The target is sterol carrier protein 2 from mosquitoes of the Culex pipiens complex, and the starting design is a helical minibinder.

Target: MSLKSDEVFAKIAKRLENIDPANRQVQQVYKFRITKDGKVVKNWVMDLKAVKLTESDGDAEATLIMDDEIMFAIGTGAMPAKEAMAQDKMEVEGQVELIFLLEPFIASLK

Starting design: GLARELEALFDFAEANPSDDPAVYIEAYKRARALYQRLMREIGPGDRARRARVKRTFKKRNKKLLIRLLDLN

Computed backbone of the complex, before any changes:
Amino acid sequence: MSLKSDEVFAKIAKRLENIDPANRQVQQVYKFRITKDGKVVKNWVMDLKAVKLTESDGDAEATLIMDDEIMFAIGTGAMPAKEAMAQDKMEVEGQVELIFLLEPFIASLK
Amino acid sequence: GLARELEALFDFAEANPSDDPAVYIEAYKRARALYQRLMREIGPGDRARRARVKRTFKKRNKKLLIRLLDLN
């Protein structure tokens, strides 16, 4: 039922509640597609324009696809996003250059 | 053609490393535009070619993205 990555997204939601809208550094829309055994089990849209995290398969400018445990490892700092990508454990689609803007935000979650 | 243009763009970016993130970001935007045009040119009927082009694009794009992330 619960996913390990749910803890990471709870931290993201809390971080977004505390963001000063006037001091937003990243204003992009990202989707996280979480898999288990190769099947999508949950989608999250992190809308940094609206400063809102939603569990949904909505529109996004960039989509990151990874296993639940990989998302947990990245979100807790156990694995750099770069390493996950190099090992083909994370796939990115859409405007992939937007990941550069996102990486410092994700790294700060630990 | 579009395939050669896309290959040349990747070849240039890989051969000319930069410390400026903007260089890689512009390369991604241009590569994505060329890739999308190429996929439209090929069309849906040639599934094998579309698969090869997509796989090559993803692989080369990933290589440059890793370099971009190293600049953070």

All structures and effects on binding described here are computed, not measured in a laboratory. The binder has 72 residues, so higher numbers belong to the target. Its second helix lies against Q95, E97 and F100, while its third passes E91, E93, D88, M85 and K82 and ends near E103. Each mutant is made from, and compared with, the best design so far, called the parent.

What happens with L65A and L68V, where the leucines rest on M85 and F100, respectively? The mutant is a poorer predicted binder, with no reliable placement on the target. Shorter side chains may fail to reach this hydrophobic surface.

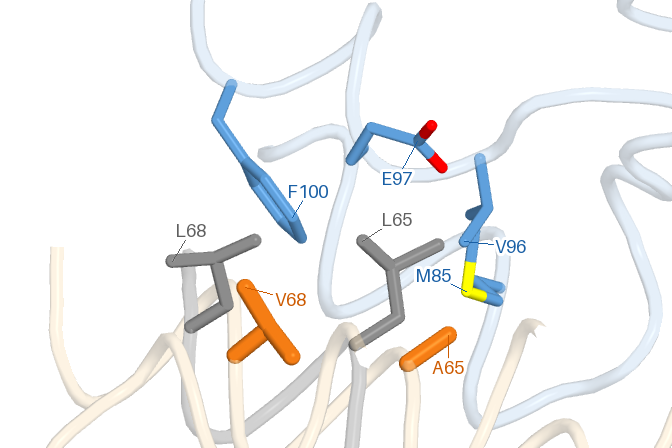
L65A and L68V near M85, V96, E97 and F100, with old side chains gray, new ones orange and target residues blue. Only one of the repeated predictions is pictured each time, with dashes for its possible hydrogen bonds; the discussion ignores those that don't recur across predictions.

How about I25K and L71F, replacing an isoleucine against E97 and a leucine that grazes F100? The pair is expected to hurt. Lysine could in principle pair with glutamate, but no dependable arrangement emerges to show it.

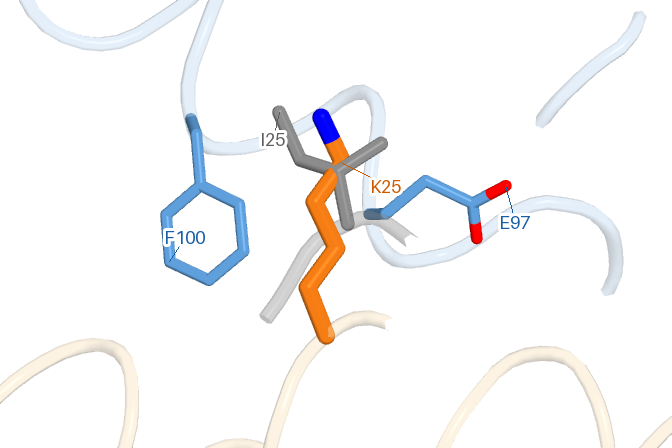
I25K with target E97 and F100.

K58 forms salt bridges with E91 and E93, and L71 skims F100. What do K58R and L71V do? They are predicted to weaken binding. The charge is preserved and the docking uncertain, so the cause stays open.

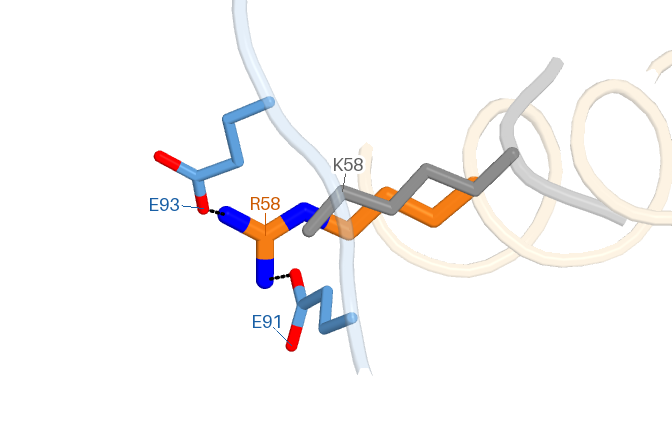
K58R with target E91 and E93.

R32 touches Q95 and pairs with E97, while L69 nestles among K82, I99, F100 and E103. How do R32Y and L69H fare? This mutant is predicted to bind worse, and its position is unresolved. Losing a salt bridge and making a buried contact more polar could each contribute.

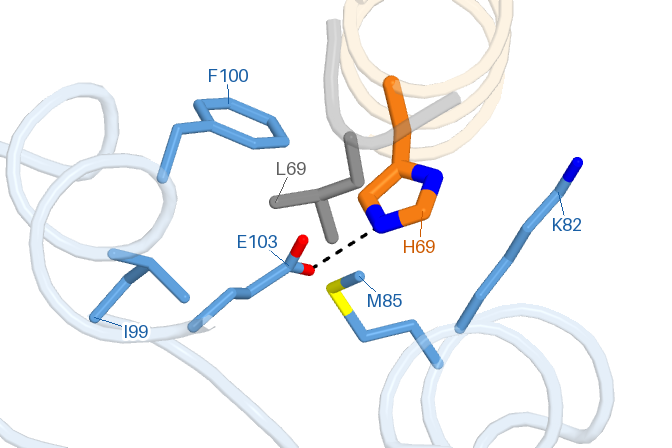
L69H among K82, M85, I99, F100 and E103.

What if N61D, at a residue brushing V96, accompanies L69R in that same pocket? The swaps are predicted to impair binding, leaving no trustworthy complex. Both bring charge near hydrophobic side chains, which is probably costly.

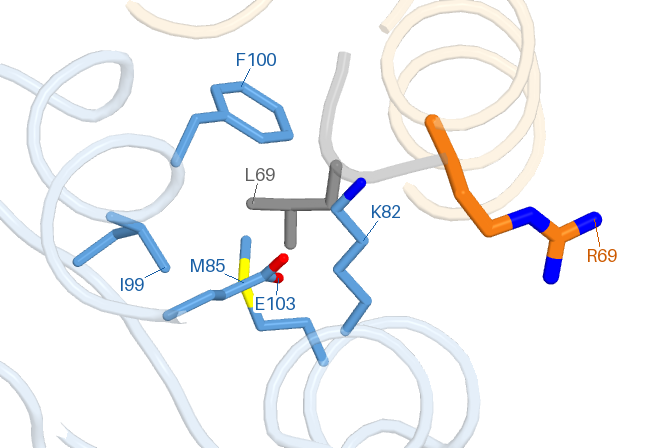
L69R among K82, M85, I99, F100 and E103.

K29 only just reaches E97, and K58 pairs with E91 and E93. What comes of K29Y with K58A? The result is a poorer predicted binder with uncertain docking. Removing positive charges that face an acidic surface is a plausible cause.

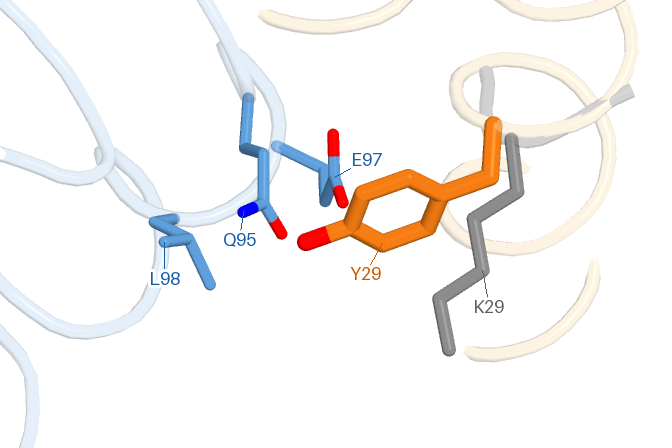
K29Y, overlaid on the parent's pose, near Q95, E97 and L98.

What about K62R and I66Q, where the lysine touches M85 and pairs with D88, and the isoleucine meets A86? They are expected to hurt, and no clear binding mode appears. Polar glutamine may suit A86 poorly, though arginine could share the blame.

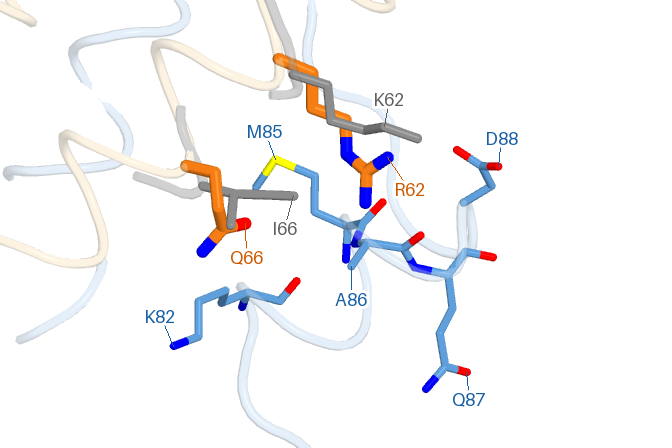
K62R and I66Q, overlaid on the parent's pose, near K82, M85, A86 and D88.

Suppose R32A removes the partner of E97 while L69M changes the leucine beside I99 and F100. What follows? Binding is predicted to weaken, with no settled pose. Methionine stays hydrophobic, so the missing arginine is the likelier cause.

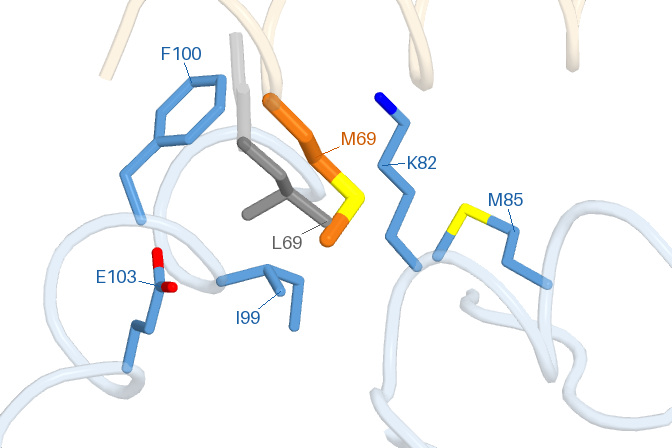
L69M among K82, M85, I99, F100 and E103.

How does K62R, at the partner of D88, combine with L65P, at the leucine on M85? The mutant is predicted to bind worse and cannot be placed with confidence. Proline lacks a backbone amide hydrogen and may disrupt the third helix.

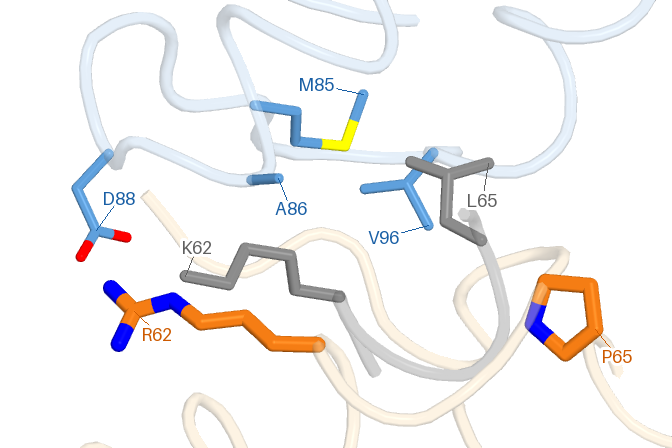
K62R and L65P, overlaid on the parent's pose, near M85, A86, D88 and V96.

Y28 lies on E97, and D70 forms a salt bridge with K82. What do Y28L and D70S bring? This is a far better predicted binder, and it becomes the parent. L28 still meets E97, while S70 hardly reaches K82. K29 now rests on E97, K58 presses against E91, and R32 hydrogen-bonds to the G94 backbone. Smaller side chains may let the helices seat better, but neither swap is tested alone.

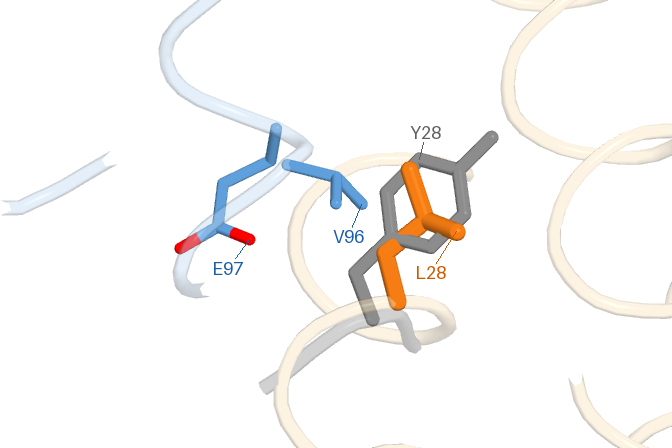
Y28L with target V96 and E97.

In this parent, L68 touches E97 and F100, and N72 hydrogen-bonds to E103 and the F100 backbone. What happens with L68Y and N72F? They are predicted to impair binding severely, and no credible pose remains. The aromatic rings may crowd the surface around F100.

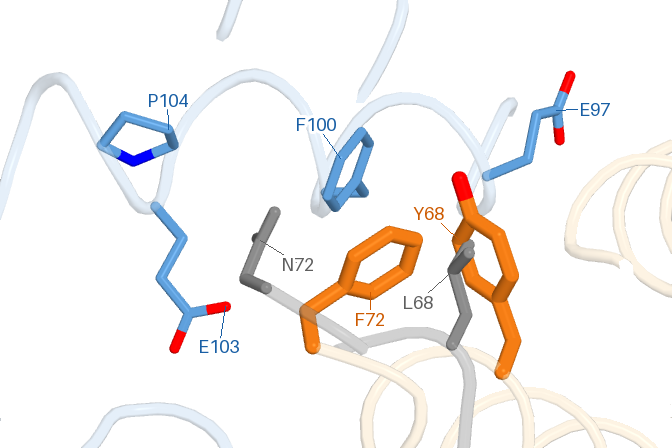
L68Y and N72F near E97, F100, E103 and P104.

K58 pairs with E91, and L69 contacts K82, M85, I99, F100 and E103. How do K58E and L69D fare? The mutant is predicted to bind far worse, with no reliable docking. Both acids would face glutamates, and aspartate would be costly to bury.

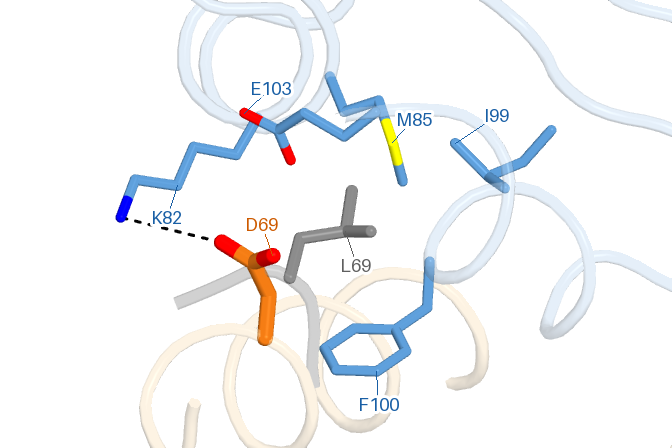
L69D among K82, M85, I99, F100 and E103.

What of L28N and N61R, replacing the leucine on E97 and the asparagine grazing V96? Predicted binding is about unchanged, so the parent stays. N28 hydrogen-bonds to E97, and R61 touches V96, pairs with E93 and bonds to the V92 backbone. K58 also pairs with E93 but loosens its packing on E91, and K62 loses a hydrogen bond to the M85 backbone. The new polar contacts may only repay these losses and the cost of shedding water.

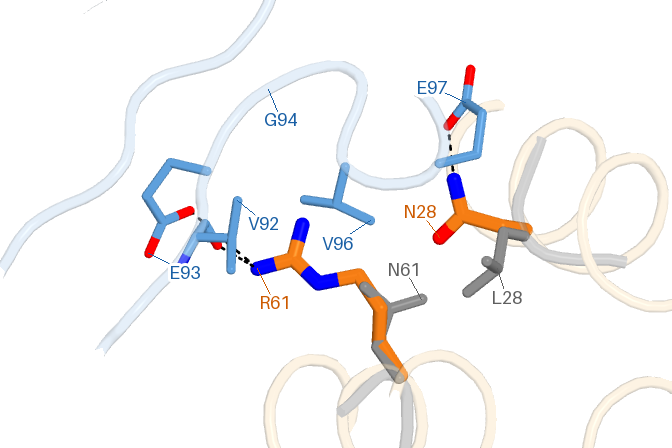
N61R and L28N near V92, E93, G94, V96 and E97.

N61 skims V96, and N72 bonds to E103 and the F100 backbone. What follows from N61Q and N72Q? The pair is predicted to improve binding, and this mutant becomes the parent. Q61 rests on V96, while Q72 keeps the F100 bond and trades the E103 bond for packing. Although K62 loses its bond to M85, glutamine's extra carbon may give a closer fit at either site.

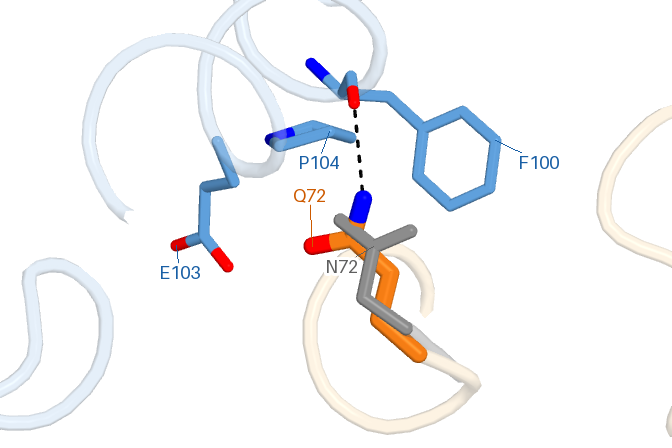
N72Q with target F100, E103 and P104.

R32 engages G94, Q95 and E97, and L65 covers M85 and V96. What do R32K and L65M do? They are expected to hurt. M65 also reaches V92, and Q72 meets P104, but K32 holds only G94. L68 leaves E97, and L69 leaves M85 and F100. The lost salt bridge and looser packing probably outweigh the gains.

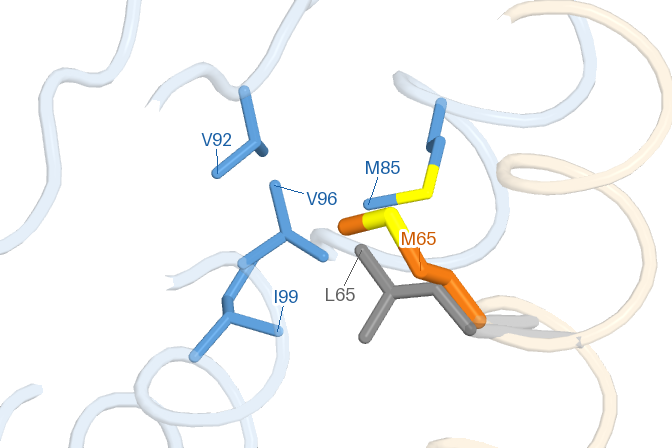
L65M with target M85, V92, V96 and I99.

How about L69M, in the pocket by I99, with Q72L, at the residue bonded to the F100 backbone? Predicted binding barely changes, and the parent is kept. M69 retains all of leucine's neighbors, and L72 touches F100 and E103 without the hydrogen bond. New contacts of L65 with V92 and I66 with K82 may compensate. Methionine's fit here supports suspecting R32A in the earlier pairing.

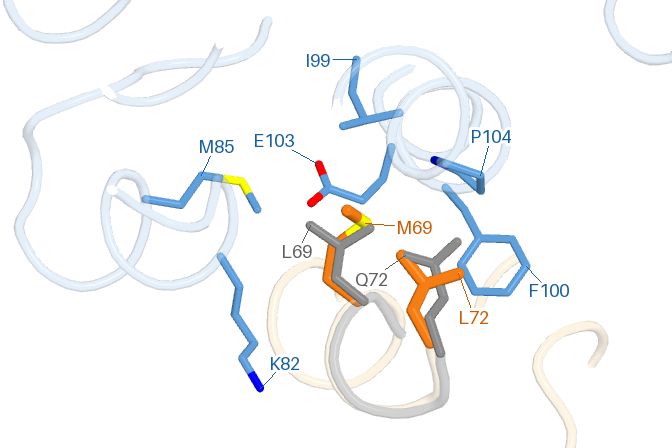
L69M and Q72L near K82, M85, I99, F100, E103 and P104.

P21 sits on F100, and K62 pairs with D88. What comes of P21F and K62F? The mutant is a much poorer predicted binder. F21 still meets F100, and F62 touches M85, but the D88 salt bridge is gone and I66 leaves A86. Added hydrophobic bulk apparently does not replace those contacts.

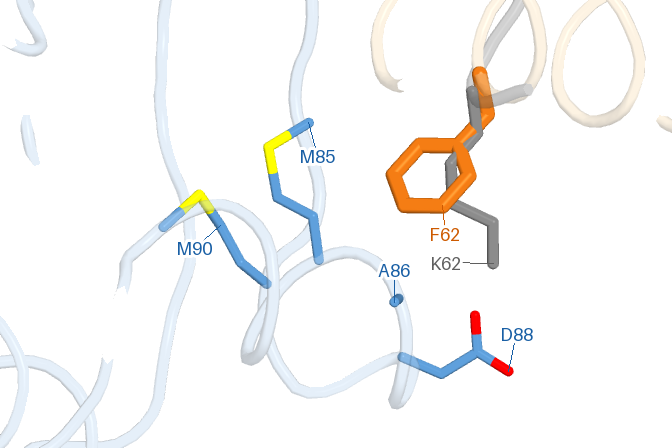
K62F near M85, A86, D88 and M90.

What happens with R32L and L68V, given that R32 engages G94, Q95 and E97 while L68 touches E97 and F100? They are predicted to weaken binding greatly. L32 keeps only Q95 and V68 only F100, though I25 gains contact with F100. Both swaps let go of E97, and leucine cannot bond to G94, which may explain the drop.

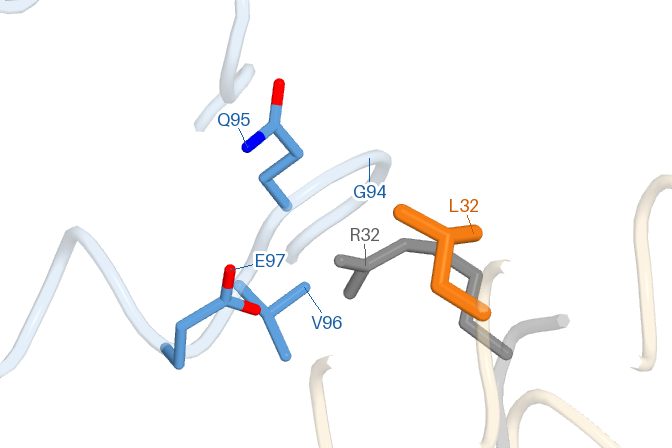
R32L near G94, Q95, V96 and E97.

The best design overall carries Y28L, N61Q, D70S and N72Q. It is a far better predicted binder than the start, with a confidently modelled interface.

Final design: GLARELEALFDFAEANPSDDPAVYIEALKRARALYQRLMREIGPGDRARRARVKRTFKKRQKKLLIRLLSLQ

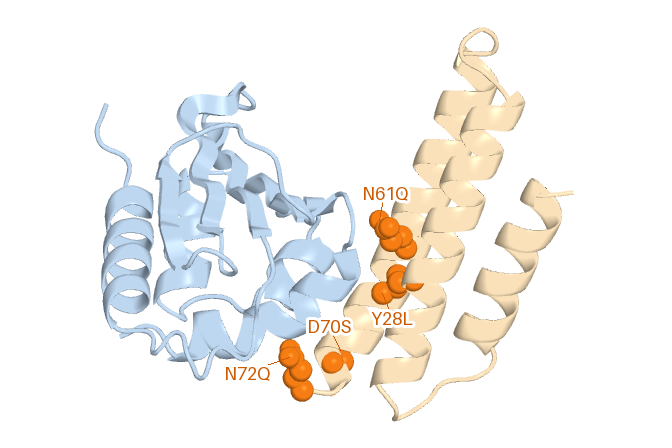
The final complex, with the target pale blue, the binder pale orange and changed side chains as orange spheres.

Because the swaps come in pairs, preferences at single positions are inferences. The predictions favor flexible hydrophobic side chains over the target's M85, A86, V96, I99 and F100: leucine at binder positions 65 and 68, isoleucine at 66, and leucine or methionine at 69. Around that patch they favor positive charge, with R32 facing E97 and the G94 backbone, K58 facing E91, and K62 facing D88. Every mutant altering one of these charged residues is predicted to bind worse, even when the charge is kept.

At the edges, the predictions favor leucine at 28 together with serine at 70, and glutamine at both 61 and 72. They disfavor shortening the central leucines, putting charge at 69 or acid at 58, placing proline within the third helix, and adding aromatic bulk beside F100.